The target was a DUF3224 domain-containing protein from Paraglaciecola.

Target sequence (residues cited without a prefix): MQNLTGQFQIKDWQETTQSEYEEGKRSLAKVKLEYSGDIVGTSDLQYLLSYQADGSAEFVGFETIQASVNDISGYLILRHLGQFVNGVASSQFEIIQSSIDDNLIGLKGDFTSGENGVAGYTIHLN

Starting antibody Fv (heavy chain H: and light chain L:, each numbered sequentially): VH: EVQLAESGGGLVQPGGSLRLSCAASGFNIRGYHMHWVRQVTGNGLEWVSTITAYWSTSYSDSVKGRFTVSRENAKNALFLQINGLRAGDTAVYYCARARPPRRSGLDLWGRGTLVTVSS VL: DIQMTQSPSSLSASLGDRVTITCRASQTINNELNWYQQKPGKAPKLLIYGASKLEIGVPSRFSGSGSGTDFTLTISSLQPEDFATYYCQQGKEFPVLTFGQGTRLEIK

Predicted structure:
Amino acid sequence: MQNLTGQFQIKDWQETTQSEYEEGKRSLAKVKLEYSGDIVGTSDLQYLLSYQADGSAEFVGFETIQASVNDISGYLILRHLGQFVNGVASSQFEIIQSSIDDNLIGLKGDFTSGENGVAGYTIHLN
Amino acid sequence: EVQLAESGGGLVQPGGSLRLSCAASGFNIRGYHMHWVRQVTGNGLEWVSTITAYWSTSYSDSVKGRFTVSRENAKNALFLQINGLRAGDTAVYYCARARPPRRSGLDLWGRGTLVTVSS
Amino acid sequence: DIQMTQSPSSLSASLGDRVTITCRASQTINNELNWYQQKPGKAPKLLIYGASKLEIGVPSRFSGSGSGTDFTLTISSLQPEDFATYYCQQGKEFPVLTFGQGTRLEIK
């Protein structure tokens, strides 16, 4: 059984400062993505970002993907734990809910951003 | 020396197009949010467009649908394609960076490039 | 969108005067307000960020105060090089930037 792989494109990023500290800042980002590859669809997500003095950030968040996987349409809910360092975002995430296939629940994956707002993702099937 | 330098301005006819460039030196634009801000002679500053470090783009209502912002981090450059130009677009166009979120504000600006739309 | 209103729109003052410029946001922006100085023919220069913090290289006669919706830029003793236009700008709603309309400071 092969991993699910593909890309997503960031379509919108709206970010509001929650708190400001001398050495950092906490923000809430509302983000819209477009998925291709083994997952096809769109998503809305919210990240809570903790920026550090050098401009890097750690973030956590939830993402709802309205998706088609293996020609079955539904939604996935992902929980993210990630970081932003030197212009590169990456996350380790878990599928915590699925209306598409119960076997997807509990699977872990990751993404790493590339150029032009495109990131590669992998969901590990065991 | 840390700087931004705009180019590509000039005189154009109504309905014409230009491509503005902004070259960064002395720092890497990767990880920064980059902005275009314009100023009509004798008037205030008007935000035009943003491309975030995450490549999401935003535009003011006055330019939405006509302008396209882009960045090429490998070339350390920011661009603005400006189409469908009209008299109200005559302005000096500045590029500027936003420091990482710890410090808000546009702490580095270019000297600007003039776009003149003939009548 | 957050609206930024500066007052006054222009001001004449003498050397050595204390000058105060105000900026009001249409809704709370906490302390996410920046001040810029622009001299004729030049790009804007960041003076103050986070409402009250001086950018490096800015003379100590400049100060900022306020939070929420009401903000003030003060020049404690006006110098010849301070004749310029001053802009406030909100940084809370990213990526949208909103500038005040500007305050032109002239020598009397």
């Amino acid at each position: 059984m092969q991993n699910l792989t593909g890309q997503f494109q960031i379509k919108d990023w709206q970010e509001t400062t929650q708190s400001e500290y001398e050495e950092g800042k906490r923000s809430l980002a509302k983000v819209k993505l477009e998925y291709s590859g083994d997952i096809v669809g769109t998503s809305d997500l919210q990240y809570l970002l903790s920026y550090q003095a050098d401009g890097s950030a750690e973030f956590v968040g939830f993402e709802t993907i309205q998706a088609s996987v293996n020609d079955i349409s539904g939604y996935l809910i992902l929980r993210h734990l990630g970081q932003f360092v030197n212009g590169v975002a990456s996350s380790q995430f878990e599928i915590i809910q699925s209306s598409i296939d119960d076997n997807l629940i509990g699977l872990k994956g990751d993404f790493t951003s590339g150029e032009n707002g495109v990131a590669g993702y992998t969901i590990h099937l065991n | 020396e840390v700087q931004l330098a705009e180019s590509g301005g000039g005189l154009v006819q109504p309905g014409g197009s230009l491509r503005l460039s902004c070259a960064a030196s002395g720092f890497n634009i990767r990880g920064y949010h980059m902005h275009w801000v314009r100023q009509v002679t004798g008037n205030g500053l008007e935000w035009v467009s943003t491309i975030t470090a995450y490549w999401s783009t935003s535009y003011s209502d006055s330019v939405k649908g006509r302008f396209t912002v882009s960045r090429e981090n490998a070339k350390n450059a920011l661009f603005l394609q400006i189409n469908g130009l009209r008299a109200g677009d005559t302005a000096v166009y500045y590029c500027a960076r936003a420091r990482p979120p710890r410090r808000s504000g546009l702490d580095l600006w270019g000297r600007g490039t003039l776009v003149t739309v003939s009548s | 969108d957050i609206q930024m209103t500066q007052s006054p729109s222009s001001l004449s003052a003498s050397l050595g005067d204390r000058v105060t410029i105000t900026c009001r946001a249409s809704q709370t922006i906490n302390n996410e307000l920046n001040w810029y100085q622009q001299k004729p023919g030049k790009a804007p220069k960041l003076l103050i960020y986070g409402a009250s913090k001086l950018e490096i290289g800015v003379p100590s006669r400049f100060s900022g105060s306020g939070s929420g919706t009401d903000f003030t830029l003060t020049i404690s003793s006006l110098q010849p090089e301070d004749f310029a236009t001053y802009y406030c700008q909100q940084g809370k709603e990213f990526p949208v930037l909103t500038f005040g309309q500007g305050t032109r400071l002239e020598i009397k």

All structures and outcomes here were computed by a structure prediction model rather than measured, so real binding may differ.

The first step combined H:p.Gly31Ile with L:p.Phe94Lys. H:Gly31 in CDR-H1 only grazed Gly87 of the target, while L:Phe94 in CDR-L3 lay against Glu15 and shared a backbone-to-backbone hydrogen bond with it. The pair ranked lower than the starting design, which remained the running best. The variant could not be placed reliably, so its contacts were unknown. Lysine near a glutamate can look attractive, but losing the ring's packing, or crowding the glycine site, may have outweighed any charge attraction.

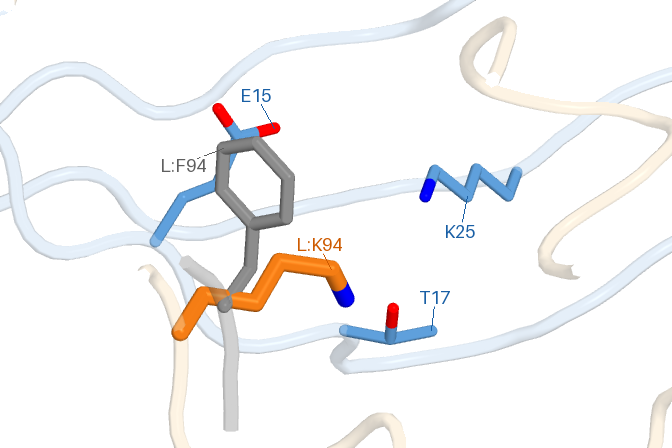
L:p.Phe94Lys with Glu15, Thr17 and Lys25, showing the old side chain in gray, the new one in orange and target residues in blue. Throughout, dashed lines are the polar contacts of just the one model drawn; the discussion ignores those that don't recur across predictions.

Step two brought together H:p.Tyr54His, H:p.Trp55Ile and L:p.Lys92Arg. In CDR-H2, H:Tyr54 rested against Trp13 and Phe84 and hydrogen-bonded to Tyr51, and H:Trp55 covered Glu115, Asn116 and Gly117. L:Lys92 in CDR-L3 touched Thr16. The calculation disfavored the combination and gave no dependable binding geometry. Shrinking adjacent aromatic residues plausibly removed useful surface, although no single substitution could be blamed.

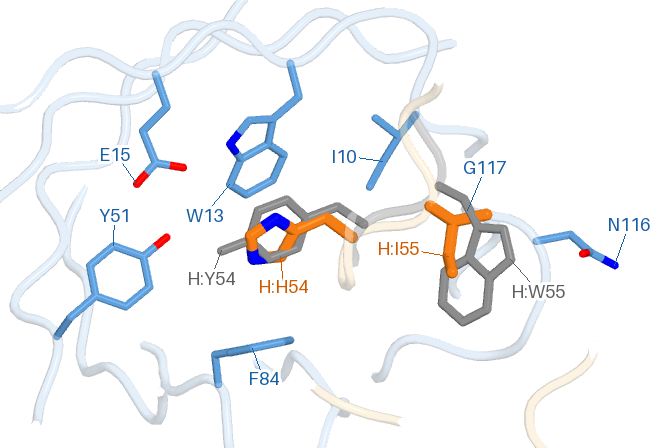
H:p.Tyr54His and H:p.Trp55Ile with target residues including Trp13, Tyr51, Phe84 and Asn116.

Next came H:p.Pro101Trp, L:p.Asn31Ser and L:p.Glu32Tyr. H:Pro101 in CDR-H3 sat against Lys25 and Tyr51, with its backbone hydrogen-bonded to Lys25. In CDR-L1, L:Asn31 hydrogen-bonded to Glu20, and L:Glu32 touched Thr17 and formed a salt bridge with Lys25, despite lying near the like-charged Glu20. This variant ranked lower, and its position on the target was uncertain. Disturbing both the packing and the charge pairing around Lys25 was one possible cause.

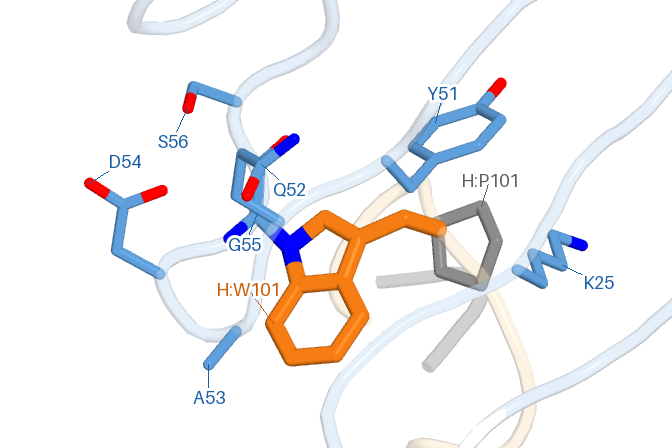
H:p.Pro101Trp with the target's Lys25, Tyr51 and neighboring residues.

Step four made H:p.Pro101Ile alone, at the same proline beside Lys25 and Tyr51. The modelled interface deteriorated, leaving no trustworthy contacts to inspect. Since isoleucine is also nonpolar, the result suggested that hydrophobicity was not enough here. Proline's compact ring and restricted backbone may have held the loop in a shape that suited Lys25.

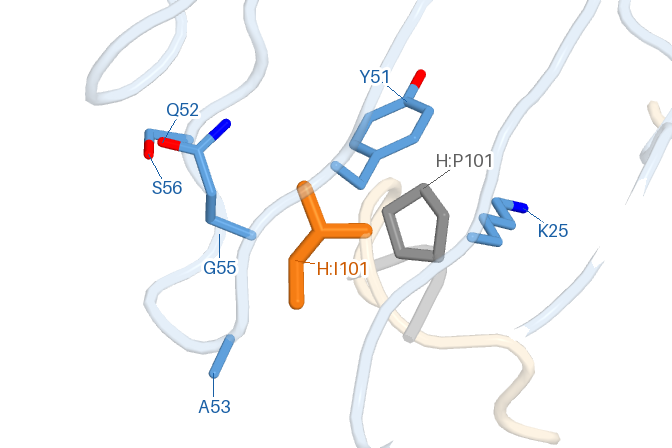
H:p.Pro101Ile near Lys25, Tyr51, Ala53 and Gly55 of the target.

In step five, H:p.Arg30Ser and L:p.Glu32Ala accompanied H:p.Tyr54His. H:Arg30 in CDR-H1 had leaned on Asn86, H:Tyr54 had met Trp13, Phe84 and Tyr51, and L:Glu32 had touched Thr17 and paired with Lys25. The set was disfavored by the calculation, and no clear docking emerged. Alanine would have relieved any repulsion from Glu20 but also sacrificed the salt bridge, while histidine offered a more polar ring to an aromatic patch. Either change, or the loss of the arginine, could have mattered.

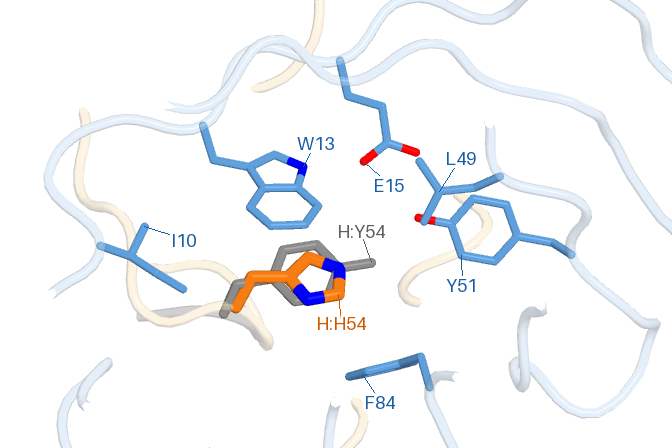
H:p.Tyr54His among target residues including Ile10, Trp13, Tyr51 and Phe84.

Step six was L:p.Pro95Leu, at a CDR-L3 residue that just brushed Trp13 and Gln14. It ranked below the running best, with no reliable placement. So little direct contact hardly explained the result, but the proline may have shaped the loop so that the backbone of L:Phe94 could meet Glu15.

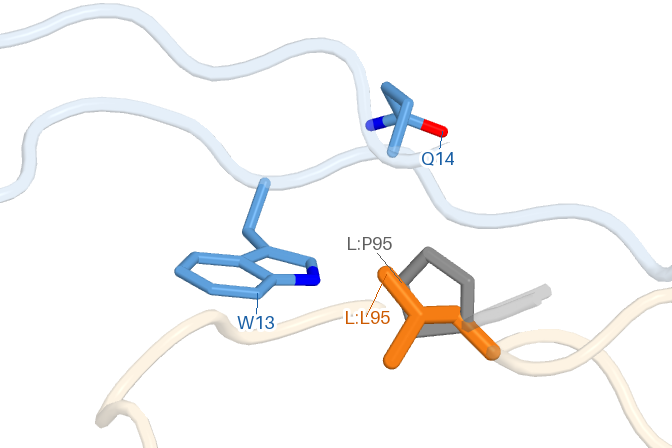
L:p.Pro95Leu beside the target's Trp13 and Gln14.

H:p.Ser56Gly and H:p.Arg102Thr made up step seven. H:Ser56 in CDR-H2 had marginal contact with Ile10, Asp12 and Trp13, and H:Arg102 in CDR-H3 lay along Glu23 and Ala53. The calculation disfavored the pair and left its orientation unresolved. Glycine might have loosened CDR-H2, or the branched threonine might have suited the CDR-H3 backbone poorly.

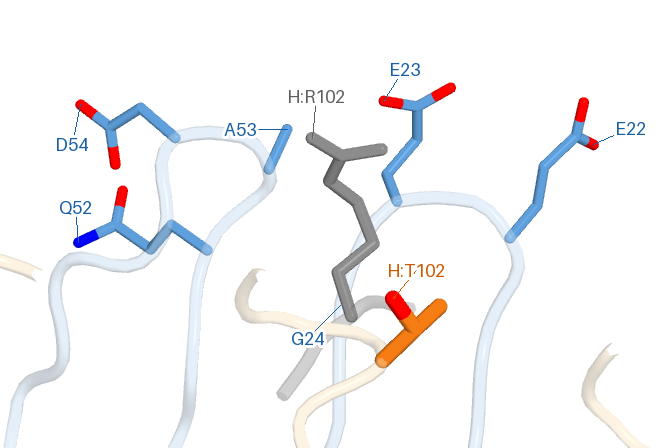
H:p.Arg102Thr, laid onto the earlier design's pose, near target residues including Glu23, Gly24 and Ala53.

Step eight paired H:p.Gly31Ser with H:p.Tyr54Met, replacing the glycine near Gly87 and the tyrosine that met Trp13, Phe84 and Tyr51. The modelled interface deteriorated, and the new side chains could not be located with confidence. Methionine is hydrophobic but flexible, so it may have filled the tyrosine's space less well, though the serine could equally have been responsible.

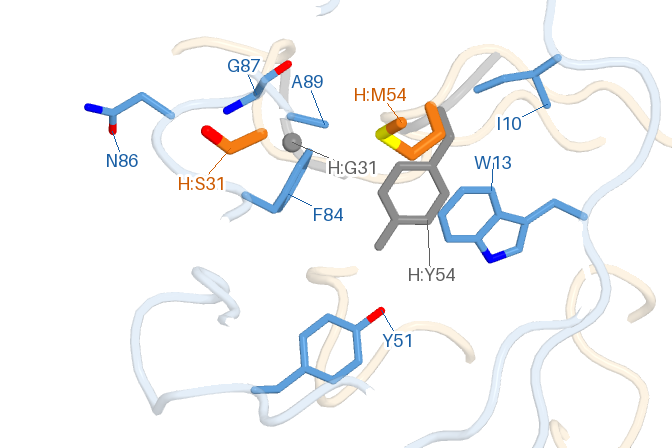
H:p.Tyr54Met and H:p.Gly31Ser with target residues including Trp13, Phe84, Asn86 and Gly87.

The substitutions in step nine were H:p.Ala53Asn and L:p.Phe94Trp. H:Ala53 in CDR-H2 scarcely reached Phe84 and Gly87, and L:Phe94 lay against Glu15. The design ranked lower and had no well-defined binding mode. A polar amide may have been a poor partner for Phe84, or the larger indole may have been awkward in CDR-L3.

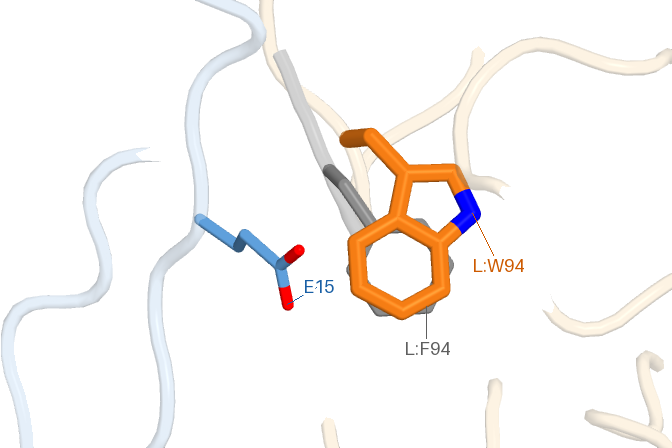
L:p.Phe94Trp, laid onto the earlier design's pose, beside the target's Glu15.

Step ten made H:p.Ala53Ile alone, at that same alanine on the edge of Phe84 and Gly87. The calculation favored it, and it became the running best. Isoleucine now pressed against Phe84, suggesting that a larger nonpolar side chain filled space that alanine had left open. CDR-H3 also adjusted: the backbone hydrogen bond to Lys25 passed from H:Pro101 to H:Arg102, and H:Pro101 gained contact with Gly24.

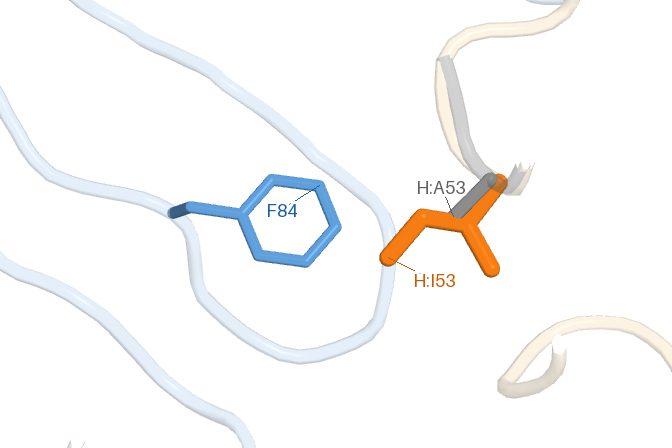
H:p.Ala53Ile beside the target's Phe84.

On that background, step eleven added H:p.Tyr54Phe and H:p.Arg102Pro. The tyrosine still contacted Trp13 and Phe84 and hydrogen-bonded to Tyr51, while the arginine's backbone bonded to Lys25. The modelled interface improved greatly, and both substitutions were carried forward.

H:Phe54 gave up the bond to Tyr51 but reached Ile10 and Ala89 as well as Trp13 and Phe84. H:Pro102 settled against Gly24 and Ala53, without the bond to Lys25. Elsewhere, H:Ser56 met Ile10 and Asp12 and the salt bridge from L:Glu32 to Lys25 was gained relative to the previous design, while H:Pro101 left Gly24 and L:Asn31 lost its bond to Glu20. A ring without the hydroxyl may have seated better in the hydrophobic patch, and consecutive prolines may have stiffened CDR-H3, but their contributions could not be separated.

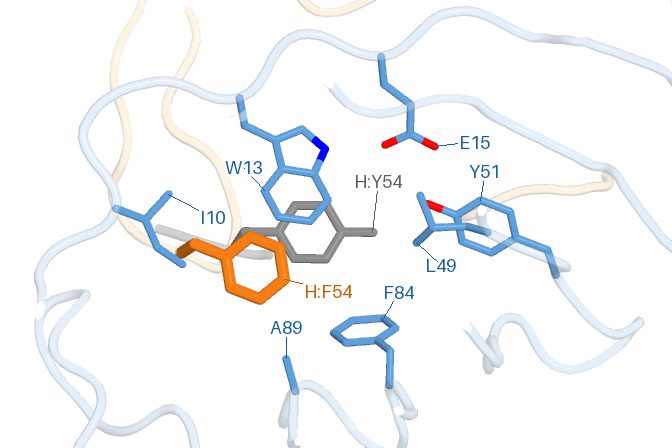
H:p.Tyr54Phe with target residues including Ile10, Trp13, Tyr51, Phe84 and Ala89.

Step twelve introduced H:p.Ser58Trp in CDR-H2, where serine had only skimmed Asp12 and Gln14. The variant ranked far lower and could no longer be docked with confidence. There was probably too little room for an indole beside these polar strand residues.

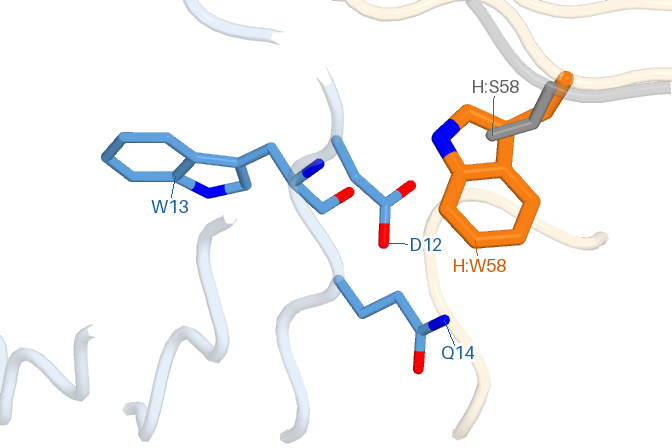
H:p.Ser58Trp near Asp12, Trp13 and Gln14 of the target.

Step thirteen combined H:p.Gly31Val, H:p.Ser56Ile and L:p.Asn30Ser. By then H:Gly31 had no consistent target contact, H:Ser56 touched Ile10 and Asp12, and L:Asn30 in CDR-L1 lightly brushed Thr17, Gln18 and Glu20. The calculation strongly disfavored the set.

H:Val31 reached Asn86 and H:Ile56 spread across Ile10, Lys11, Asp12 and Trp13, but L:Ser30 made no lasting contact. L:Glu32 lost its packing with Glu20, and L:Lys92 lost both its contact with Thr16 and its backbone pairing with Thr17. The added heavy-chain contacts apparently did not make up for a less well seated light chain.

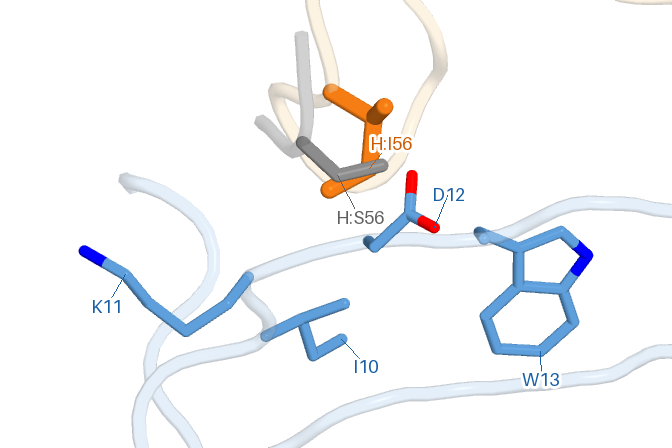
H:p.Ser56Ile along the target's Ile10, Lys11, Asp12 and Trp13.

In step fourteen, CDR-L3 received L:p.Glu93Tyr and L:p.Phe94Ser. L:Glu93 had touched and hydrogen-bonded to Thr16, and L:Phe94 had rested on Trp13 and Glu15 while pairing with the Glu15 backbone. The modelled interface deteriorated sharply. Tyrosine stayed against Thr16 without the hydrogen bond, and serine retained only the backbone pairing. The backbone of L:Asn31 gained a bond to Glu20, but H:Phe54 lost Ala89. Backbone pairing along this strand therefore seemed to need support from the side chains.

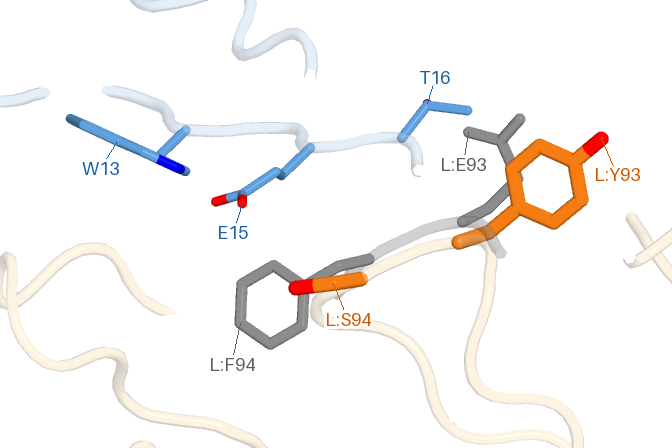
L:p.Phe94Ser and L:p.Glu93Tyr with the target's Trp13, Glu15 and Thr16.

Step fifteen comprised H:p.Phe54Leu, L:p.Asn30Leu and L:p.Lys92Arg. H:Phe54 had contacted Ile10, Trp13, Phe84 and Ala89, L:Asn30 had grazed Thr17, Gln18 and Glu20, and L:Lys92 had touched Thr16 and paired with the Thr17 backbone. This design ranked higher and took over as the running best.

H:Leu54 kept Ile10, Trp13 and Phe84 but not Ala89, and L:Leu30 rested against Thr17. L:Arg92 preserved the lysine's contacts while adding packing against Thr17 and a further hydrogen bond to its backbone. The backbone of L:Asn31 bonded to Glu20, although L:Phe94 lost Trp13. The gain plausibly came from closer engagement of Thr17, whose methyl group suits leucine and whose carbonyl can accept a bond from arginine, but none of the substitutions was tested alone.

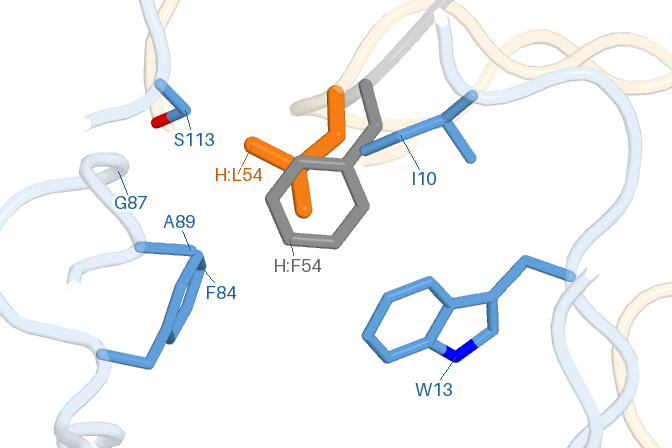
H:p.Phe54Leu with target residues including Ile10, Trp13, Phe84 and Ala89.

Step sixteen was H:p.Thr57Leu, at a CDR-H2 position in faint contact with Lys11. The ranking was essentially unchanged, so the running best kept its threonine. Leucine only brushed Lys11 and Asp12, and presumably found little nonpolar surface to cover.

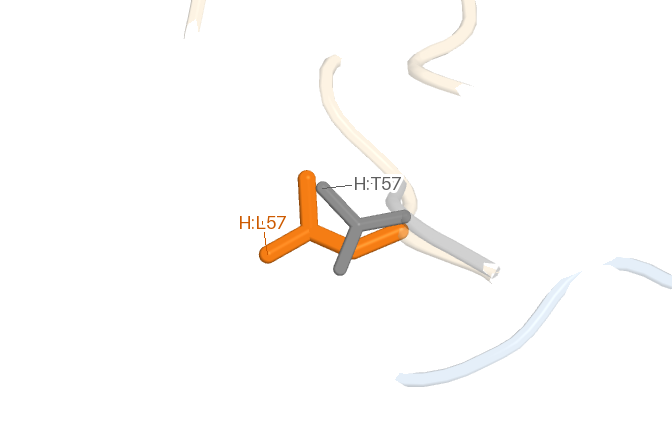
H:p.Thr57Leu, with no target residue close enough to be drawn.

Step seventeen joined L:p.Leu30Arg with L:p.Phe94Trp. L:Leu30 had lain against Thr17, and L:Phe94 had touched Glu15 and paired with its backbone. The pair ranked far below the running best. Arginine exchanged the Thr17 contact for a hydrogen bond to the Gln18 backbone, while tryptophan kept the Glu15 interactions and reached Trp13. However, L:Asn31 lost its bond to Glu20, L:Glu32 its packing with Glu20, and L:Arg92 its contact with Thr16. One or both larger residues may have displaced the light-chain loops from the strand.

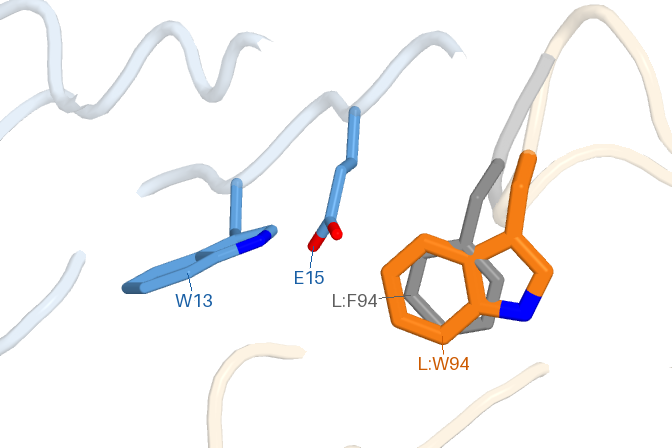
L:p.Phe94Trp beside Trp13 and Glu15 of the target.

The best design overall came from step fifteen and ranked far higher than the start, with a confidently predicted interface. Relative to the start, it carried H:p.Ala53Ile, H:p.Tyr54Leu, H:p.Arg102Pro, L:p.Asn30Leu and L:p.Lys92Arg.

Final sequence: VH: EVQLAESGGGLVQPGGSLRLSCAASGFNIRGYHMHWVRQVTGNGLEWVSTITILWSTSYSDSVKGRFTVSRENAKNALFLQINGLRAGDTAVYYCARARPPPRSGLDLWGRGTLVTVSS VL: DIQMTQSPSSLSASLGDRVTITCRASQTILNELNWYQQKPGKAPKLLIYGASKLEIGVPSRFSGSGSGTDFTLTISSLQPEDFATYYCQQGREFPVLTFGQGTRLEIK

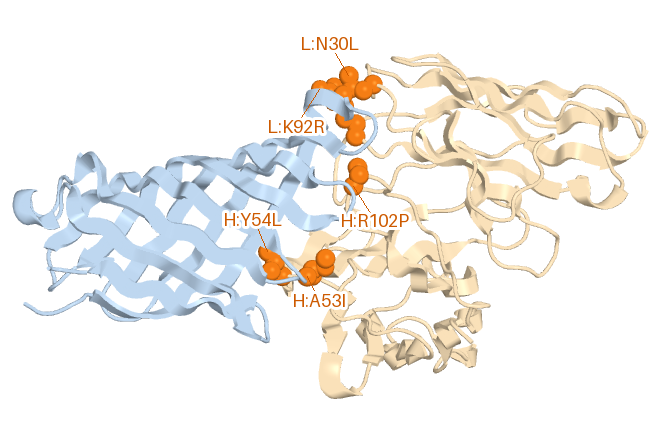
The whole final complex, with the target in pale blue, the binder in pale orange and the side chains that differ from the start as orange spheres.

Against this target, the predictions favored nonpolar CDR-H2 side chains on the patch formed by Ile10, Trp13 and Phe84: isoleucine at H:53, and leucine or phenylalanine at H:54, where the hydrogen bond to Tyr51 was dispensable. Alongside them, the best design kept H:Trp55 over Glu115 to Gly117, H:Arg30 in a salt bridge with Glu115, and the small H:Ser56 beside Asp12. In CDR-H3, compact prolines at H:101 and H:102 suited the surface around Gly24, Lys25, Tyr51 and Ala53.

For the light chain, the predictions favored a close fit along the strand from Gln14 to Glu20. L:Arg92 and L:Phe94 supplied backbone pairing, supported by L:Pro95 on Gln14, the hydrogen bond from L:Glu93 to Thr16, the nonpolar L:Leu30 on Thr17, the L:Asn31 backbone at Glu20, and the acidic L:Glu32 opposite Lys25.

The substitutions most clearly disfavored, because each was tested alone, were H:p.Pro101Ile, L:p.Pro95Leu and especially H:p.Ser58Trp. Replacements of H:Gly31, L:Glu32 or L:Phe94, and histidine or methionine at H:54, also appeared only in lower-ranked designs, though always with other changes. Added bulk tended to be favored where it met nonpolar surface and left the light chain's contacts along the strand largely intact.